Designing a minibinder against chorismate lyase

A phenylalanine sits on a strand of chorismate lyase from a Gammaproteobacteria bacterium, its aromatic ring among polar neighbours and near a helix. This patch is the site for a 64-residue minibinder.

The target: MIKNNVKILRKLTEKRKLDRSCSSVEESLPPFLRAVLLADGTVTSLISAFMGEEIDVLTVEQSFIKMPEELSFLELEKDANAFVRKVNLIGRTTNKQYAYAESLLNPAFIEEDLFRALTNEGVGMGAVLRNKAQGSYREIINIDDTSTKIAERTYAVYLNGRPCILITEAFTIDNF

The starting binder: MVDLSDVDVENLSDEEFKKALRKKADEEKLPGEPNFKGLSDEAFEEKFPEQGEGYREFYIQKNR

All structures and binding outcomes here are computed, not measured.

At the start, the binder's second helix lays Tyr55 and Phe58 against that phenylalanine, the target's Phe64, while a binder loop reaches the target's Gln62. Each variant is made from the reference, the best design so far, and its replacements carry forward only if it takes over.

E33Y with G54F is likely very detrimental to binding relative to the reference. The binder's loop residue Glu33 lies against target Gln62, and Gly54 in the second helix hydrogen-bonds through its backbone to target Asn81. With both aromatic, no reliable complex emerges, and either ring could be responsible.

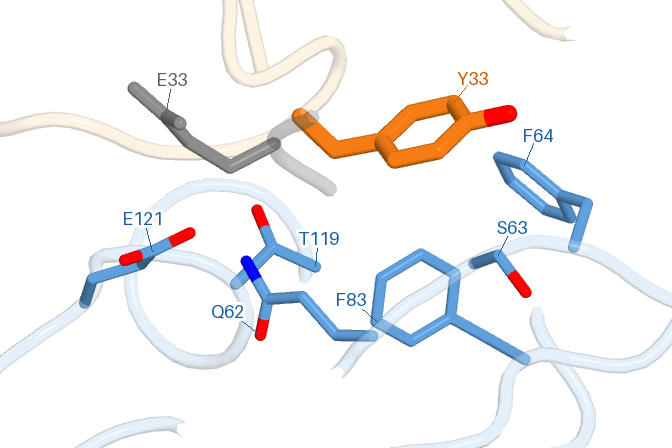
E33Y near target Gln62, Phe64 and Glu121, with the old side chain gray, the new one orange and target residues blue. Throughout, dashed lines are the polar contacts of just the one model drawn; the text goes by what most predictions agree on, which may be fewer bonds.

Against the reference, G54L alone likely loses on binding. Leucine adds bulk where the binder's helix approaches target Asn81, and the placement becomes uncertain. This particular design may not accommodate it.

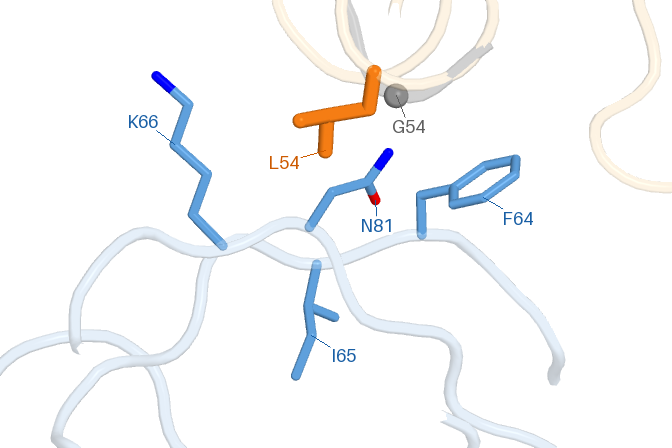
G54L beside target Phe64, Ile65, Lys66 and Asn81.

Predicted binding by the P31N variant surpasses that of the reference, and it takes over. The binder's loop proline has no stable contact, asparagine only grazes target Glu121, and binder Glu53 stops packing against target Lys66. The contacts don't explain the gain, though removing proline may free the loop.

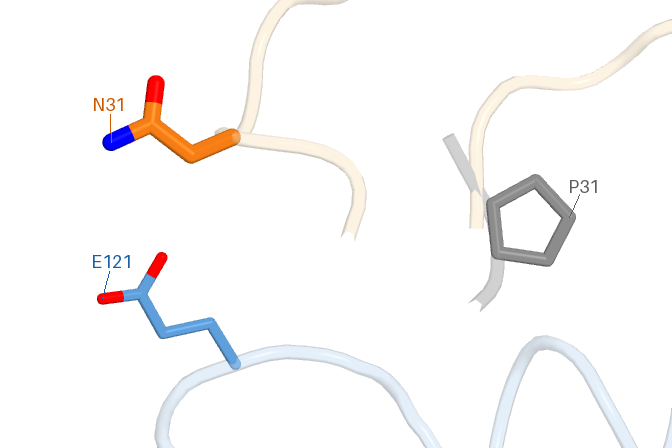
P31N near target Glu121, with the old binder overlaid on the new pose.

The E33Q and N35E variant probably binds much worse. In the binder's loop, it removes a negative charge near target Glu121 and adds one at a position with no lasting contact. Easing repulsion sounds helpful, but the pair yields no convincing complex.

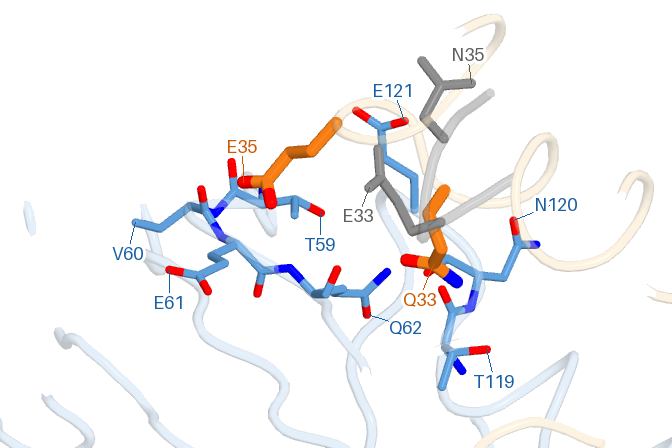
E33Q and N35E on the earlier pose, near target Thr59, Gln62 and Glu121.

Together, S5Y, L30Q, Y55A and F58H are likely to harm binding severely. The binder's loop residues Ser5 and Leu30 only brush the target, but helical Tyr55 and Phe58 both cover target Phe64. Losing one ring and making the other polar plausibly explains why no clear pose remains, though none of the four is isolated.

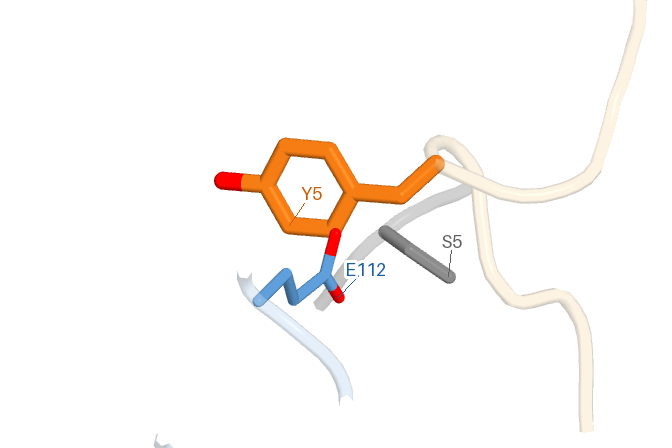
S5Y on the earlier pose, near target Glu112.

L30I with N35E likely wins by a wide margin and becomes the reference. Where binder Leu30 skims target Asn120, isoleucine packs against target Thr59, and the new Glu35 lies along target Gln62 and Ser63. Binder Asn31 and Met1 gain backbone hydrogen bonds with target Thr59 and Thr119 respectively, while binder Glu33 leaves Gln62 and Pro34 leaves the target's aromatic rings. The loop seems to reseat along the strand, with credit going to the pair.

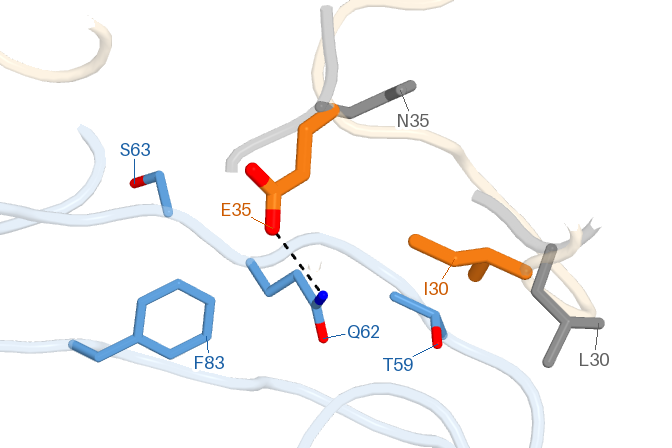
L30I and N35E near target Thr59, Gln62 and Ser63, with the old binder overlaid on the new pose.

Modelled binding by the D26E and E33Q variant trails far behind the reference. Position 26, in the binder's first helix, makes no stable contact either way. Binder Glu33 now pairs its backbone with target Thr59, whereas glutamine merely grazes target Asn120. The pose shifts and binder Ile30 and Asn31 also leave Thr59, a loss that new contacts from binder Pro34 apparently cannot offset.

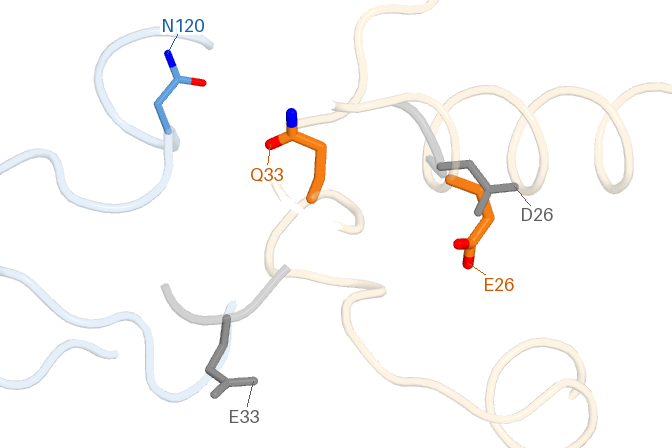
E33Q and D26E with target Asn120, the old binder overlaid on the new pose.

The D3E and E57H variant probably binds far worse. Asp3, near the binder's N-terminus, forms a salt bridge with target Arg116, as helical Glu57 does with target Lys66. Lengthening one acid and removing the other may disturb both pairings, and no dependable pose is found.

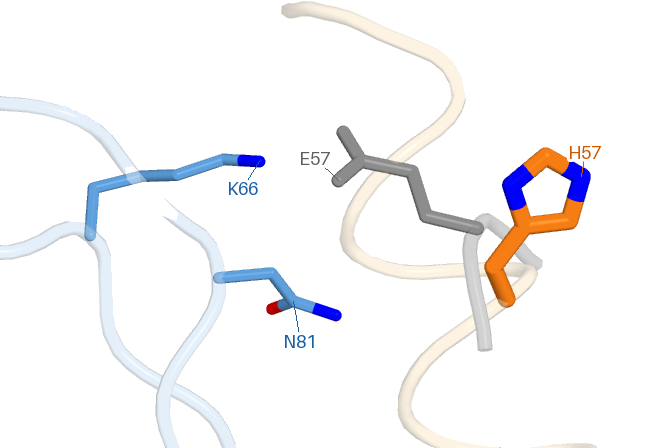
E57H on the earlier pose, beside target Lys66 and Asn81.

Q51I is likely very detrimental to binding. Gln51, in the binder's second helix, rests on target Ser63, while isoleucine hardly reaches Ser63 or Phe64. A shorter, branched side chain without hydrogen-bonding groups seems ill suited to this strand.

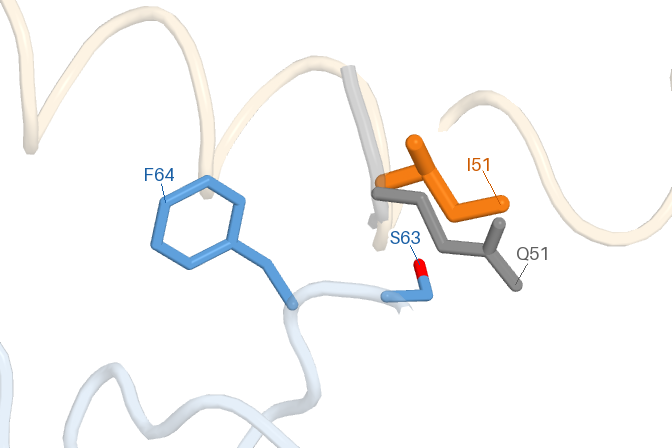
Q51I beside target Ser63 and Phe64.

Against the reference, M1N likely loses heavily. The binder's first residue nestles among target Phe64, Phe83, Phe115 and Arg116, with backbone hydrogen bonds to Thr119 and Asn120. Asparagine gives no settled pose, presumably because a short polar group cannot fill an aromatic pocket as flexible, greasy methionine does.

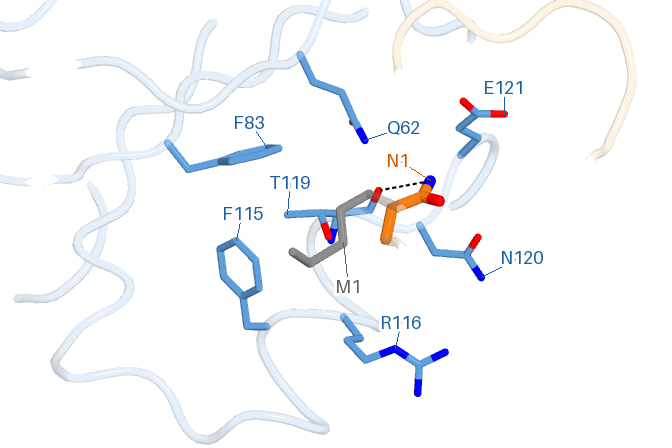
M1N among target Phe83, Phe115, Arg116 and Thr119.

Predicted binding by the F58W variant falls well short of the reference. On the binder's second helix, tryptophan keeps phenylalanine's partners, target Phe64, Pro107, Glu112 and Phe115. Binder Gln51 gains a hydrogen bond, but Met1 loses target Arg116 and Glu50 loses target Lys3 and Ile65. The larger ring may nudge the rest of the interface out of place.

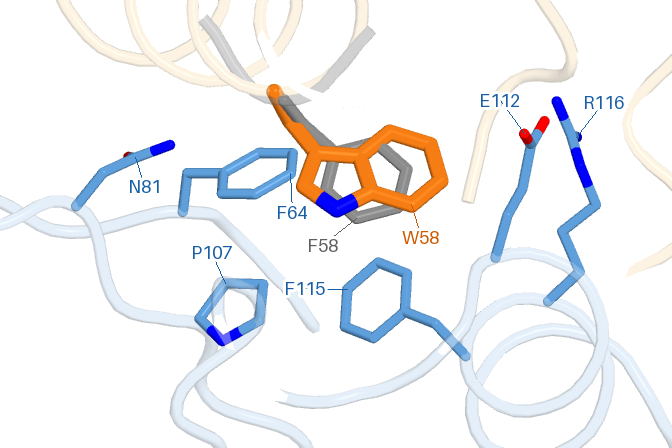
F58W among target Phe64, Pro107, Glu112 and Phe115.

The variant with N31G, E33R, Y59L and K62P probably binds much worse, and its placement is unresolved. The binder's loop residues Asn31 and Glu33 pair with the backbone of target Thr59. Helical Tyr59 and Lys62 lean on target Glu112, and Lys62 also hydrogen-bonds to the backbone of target Pro107 and Ile110. Proline cannot donate those bonds and disrupts helices, making it one suspect among four.

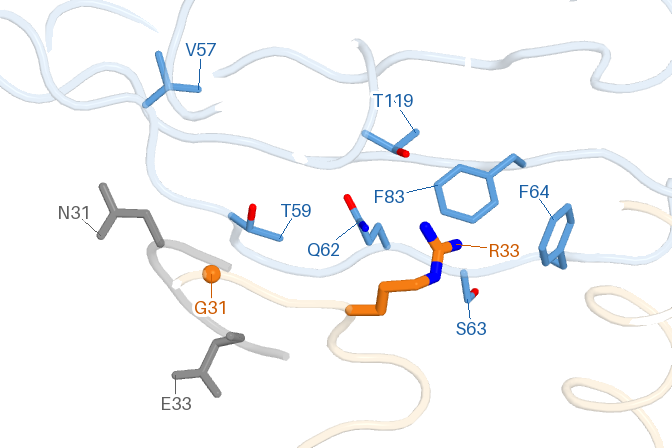
E33R and N31G on the earlier pose, near target Val57, Thr59 and Gln62.

P49K with G54L is likely to weaken binding greatly. Both are in the binder's second helix, where Pro49 makes no lasting contact and Gly54 hydrogen-bonds to target Asn81. As with G54L earlier, no trustworthy pose results, and the lysine's share is unknown.

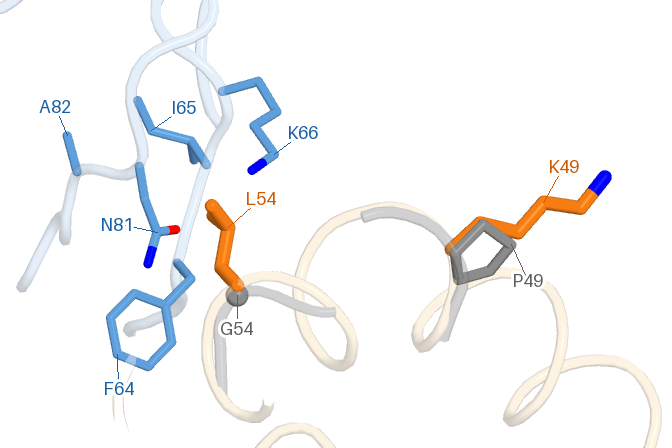
G54L and P49K on the earlier pose, near target Phe64, Lys66 and Asn81.

The combination of I30L, E50D, E57R and Y59F likely loses by a wide margin, with no clear pose. The binder's loop residue Ile30 touches target Thr59, and helical Tyr59 touches target Glu112. Helical Glu50 and Glu57 form salt bridges with target Lys3 and Lys66 respectively. Shortening the first acid and reversing the second's charge could spoil both, though neither is tested alone.

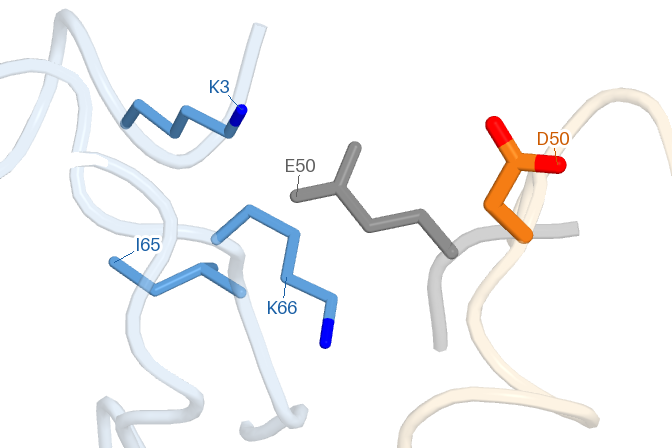
E50D on the earlier pose, beside target Lys3, Ile65 and Lys66.

Computed binding by the L21F, I30L, E33Q and G54L variant surpasses that of the reference, and all four carry forward. Binder Leu54 keeps glycine's backbone bond to target Asn81 and adds packing on Phe64, Ile65, Lys66 and Asn81. In the loop, Leu30 extends from target Thr59 to Gln62 and Asn120, while Gln33 keeps the Thr59 bond and touches Val60. Position 21, in the first helix, still has no stable contact. Binder Gln51 gains a hydrogen bond to target Phe64, and Glu53 a salt bridge to target Lys66, as Glu50 gives up contacts. Three of these replacements appeared in losing variants, so their value seems to depend on context.

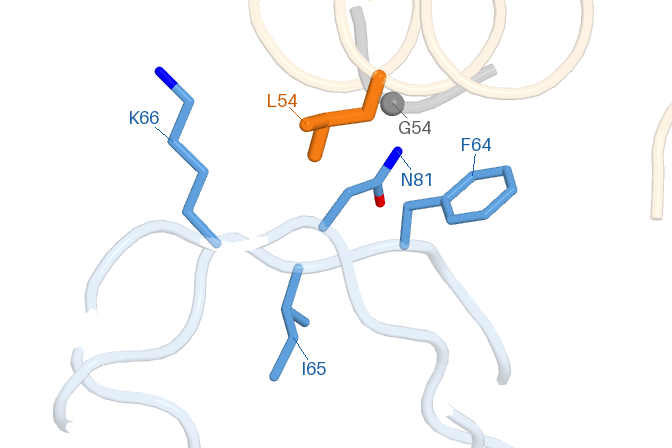
G54L beside target Phe64, Ile65, Lys66 and Asn81.

The G32M variant probably binds far worse. The binder's loop glycine lightly touches target Leu58 and Thr59, whereas methionine just brushes Glu121. Binder Asn31 loses its bonds to Thr59 and Leu30 leaves target Gln62, suggesting that the loop needs glycine's flexibility or small size.

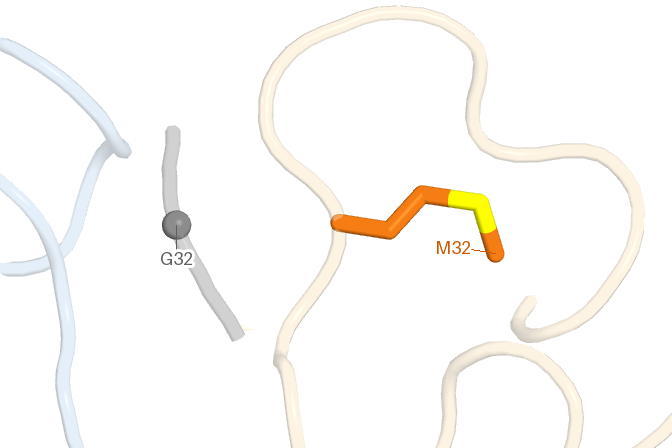
G32M with the old binder overlaid on the new pose, and no target residue near enough to draw.

Q51Y is likely detrimental to binding. Tyrosine in the binder's second helix packs against target Ser63 and Phe64 but lacks glutamine's hydrogen bond to the Phe64 backbone, and binder Glu53 loses its salt bridge with target Lys66. Reach may explain why it suffers less than isoleucine did, although the references differ.

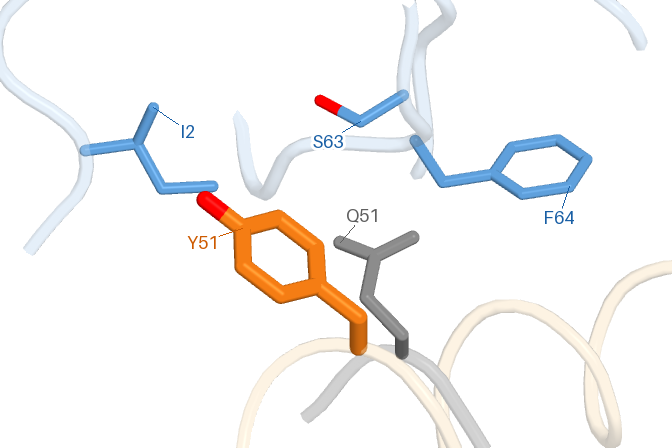
Q51Y near target Ile2, Ser63 and Phe64.

Against the reference, L30F with E35D likely loses heavily. In the binder's loop, leucine contacts target Thr59, Gln62 and Asn120, while phenylalanine only skims Asn120. Aspartate trades glutamate's packing on Gln62 for a hydrogen bond to its backbone. Binder Asn31 again loses Thr59, so the pair appears to unseat the loop.

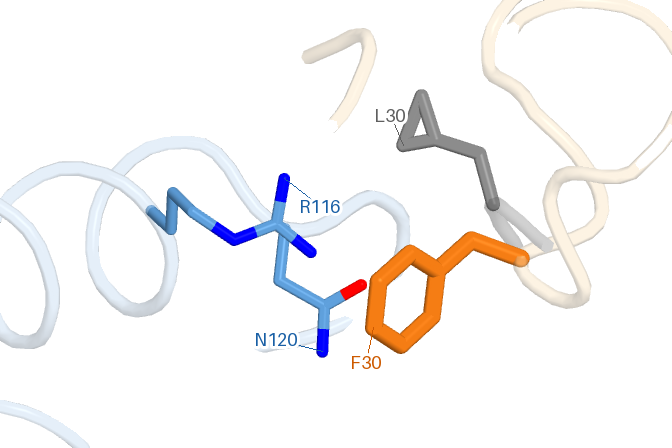
L30F near target Arg116 and Asn120, with the old binder overlaid on the new pose.

The best design overall carries L21F, P31N, E33Q, N35E and G54L, with position 30 back at leucine. It has a confidently modelled interface and is predicted to bind far better than the start.

The final binder: MVDLSDVDVENLSDEEFKKAFRKKADEEKLNGQPEFKGLSDEAFEEKFPEQGELYREFYIQKNR

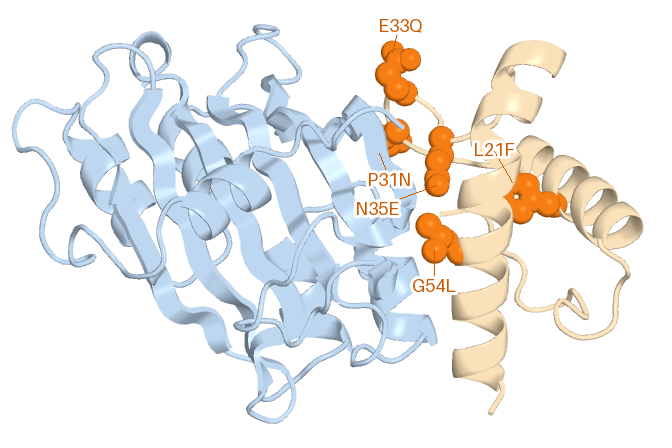
The final complex, with the target pale blue, the binder pale orange and side chains that differ from the start as orange spheres.

The predictions favor a binder that surrounds target Phe64 with well-fitted nonpolar groups: methionine at position 1, tyrosine at 55 and phenylalanine at 58, with leucine at 54 only in a suitable context. They also favor a loop lying along target Thr59 to Gln62, with leucine or isoleucine at 30, glycine at 32, glutamate at 35 and backbone hydrogen bonds from 31 and 33. Around this core, the favored design has Gln51 and Lys62 bonding to the target's backbone, and acids facing target Arg116 and Lys66.

The predictions disfavor a short polar residue at binder position 1, tryptophan at 58, isoleucine or tyrosine at 51, and loop changes that break the pairing with target Thr59.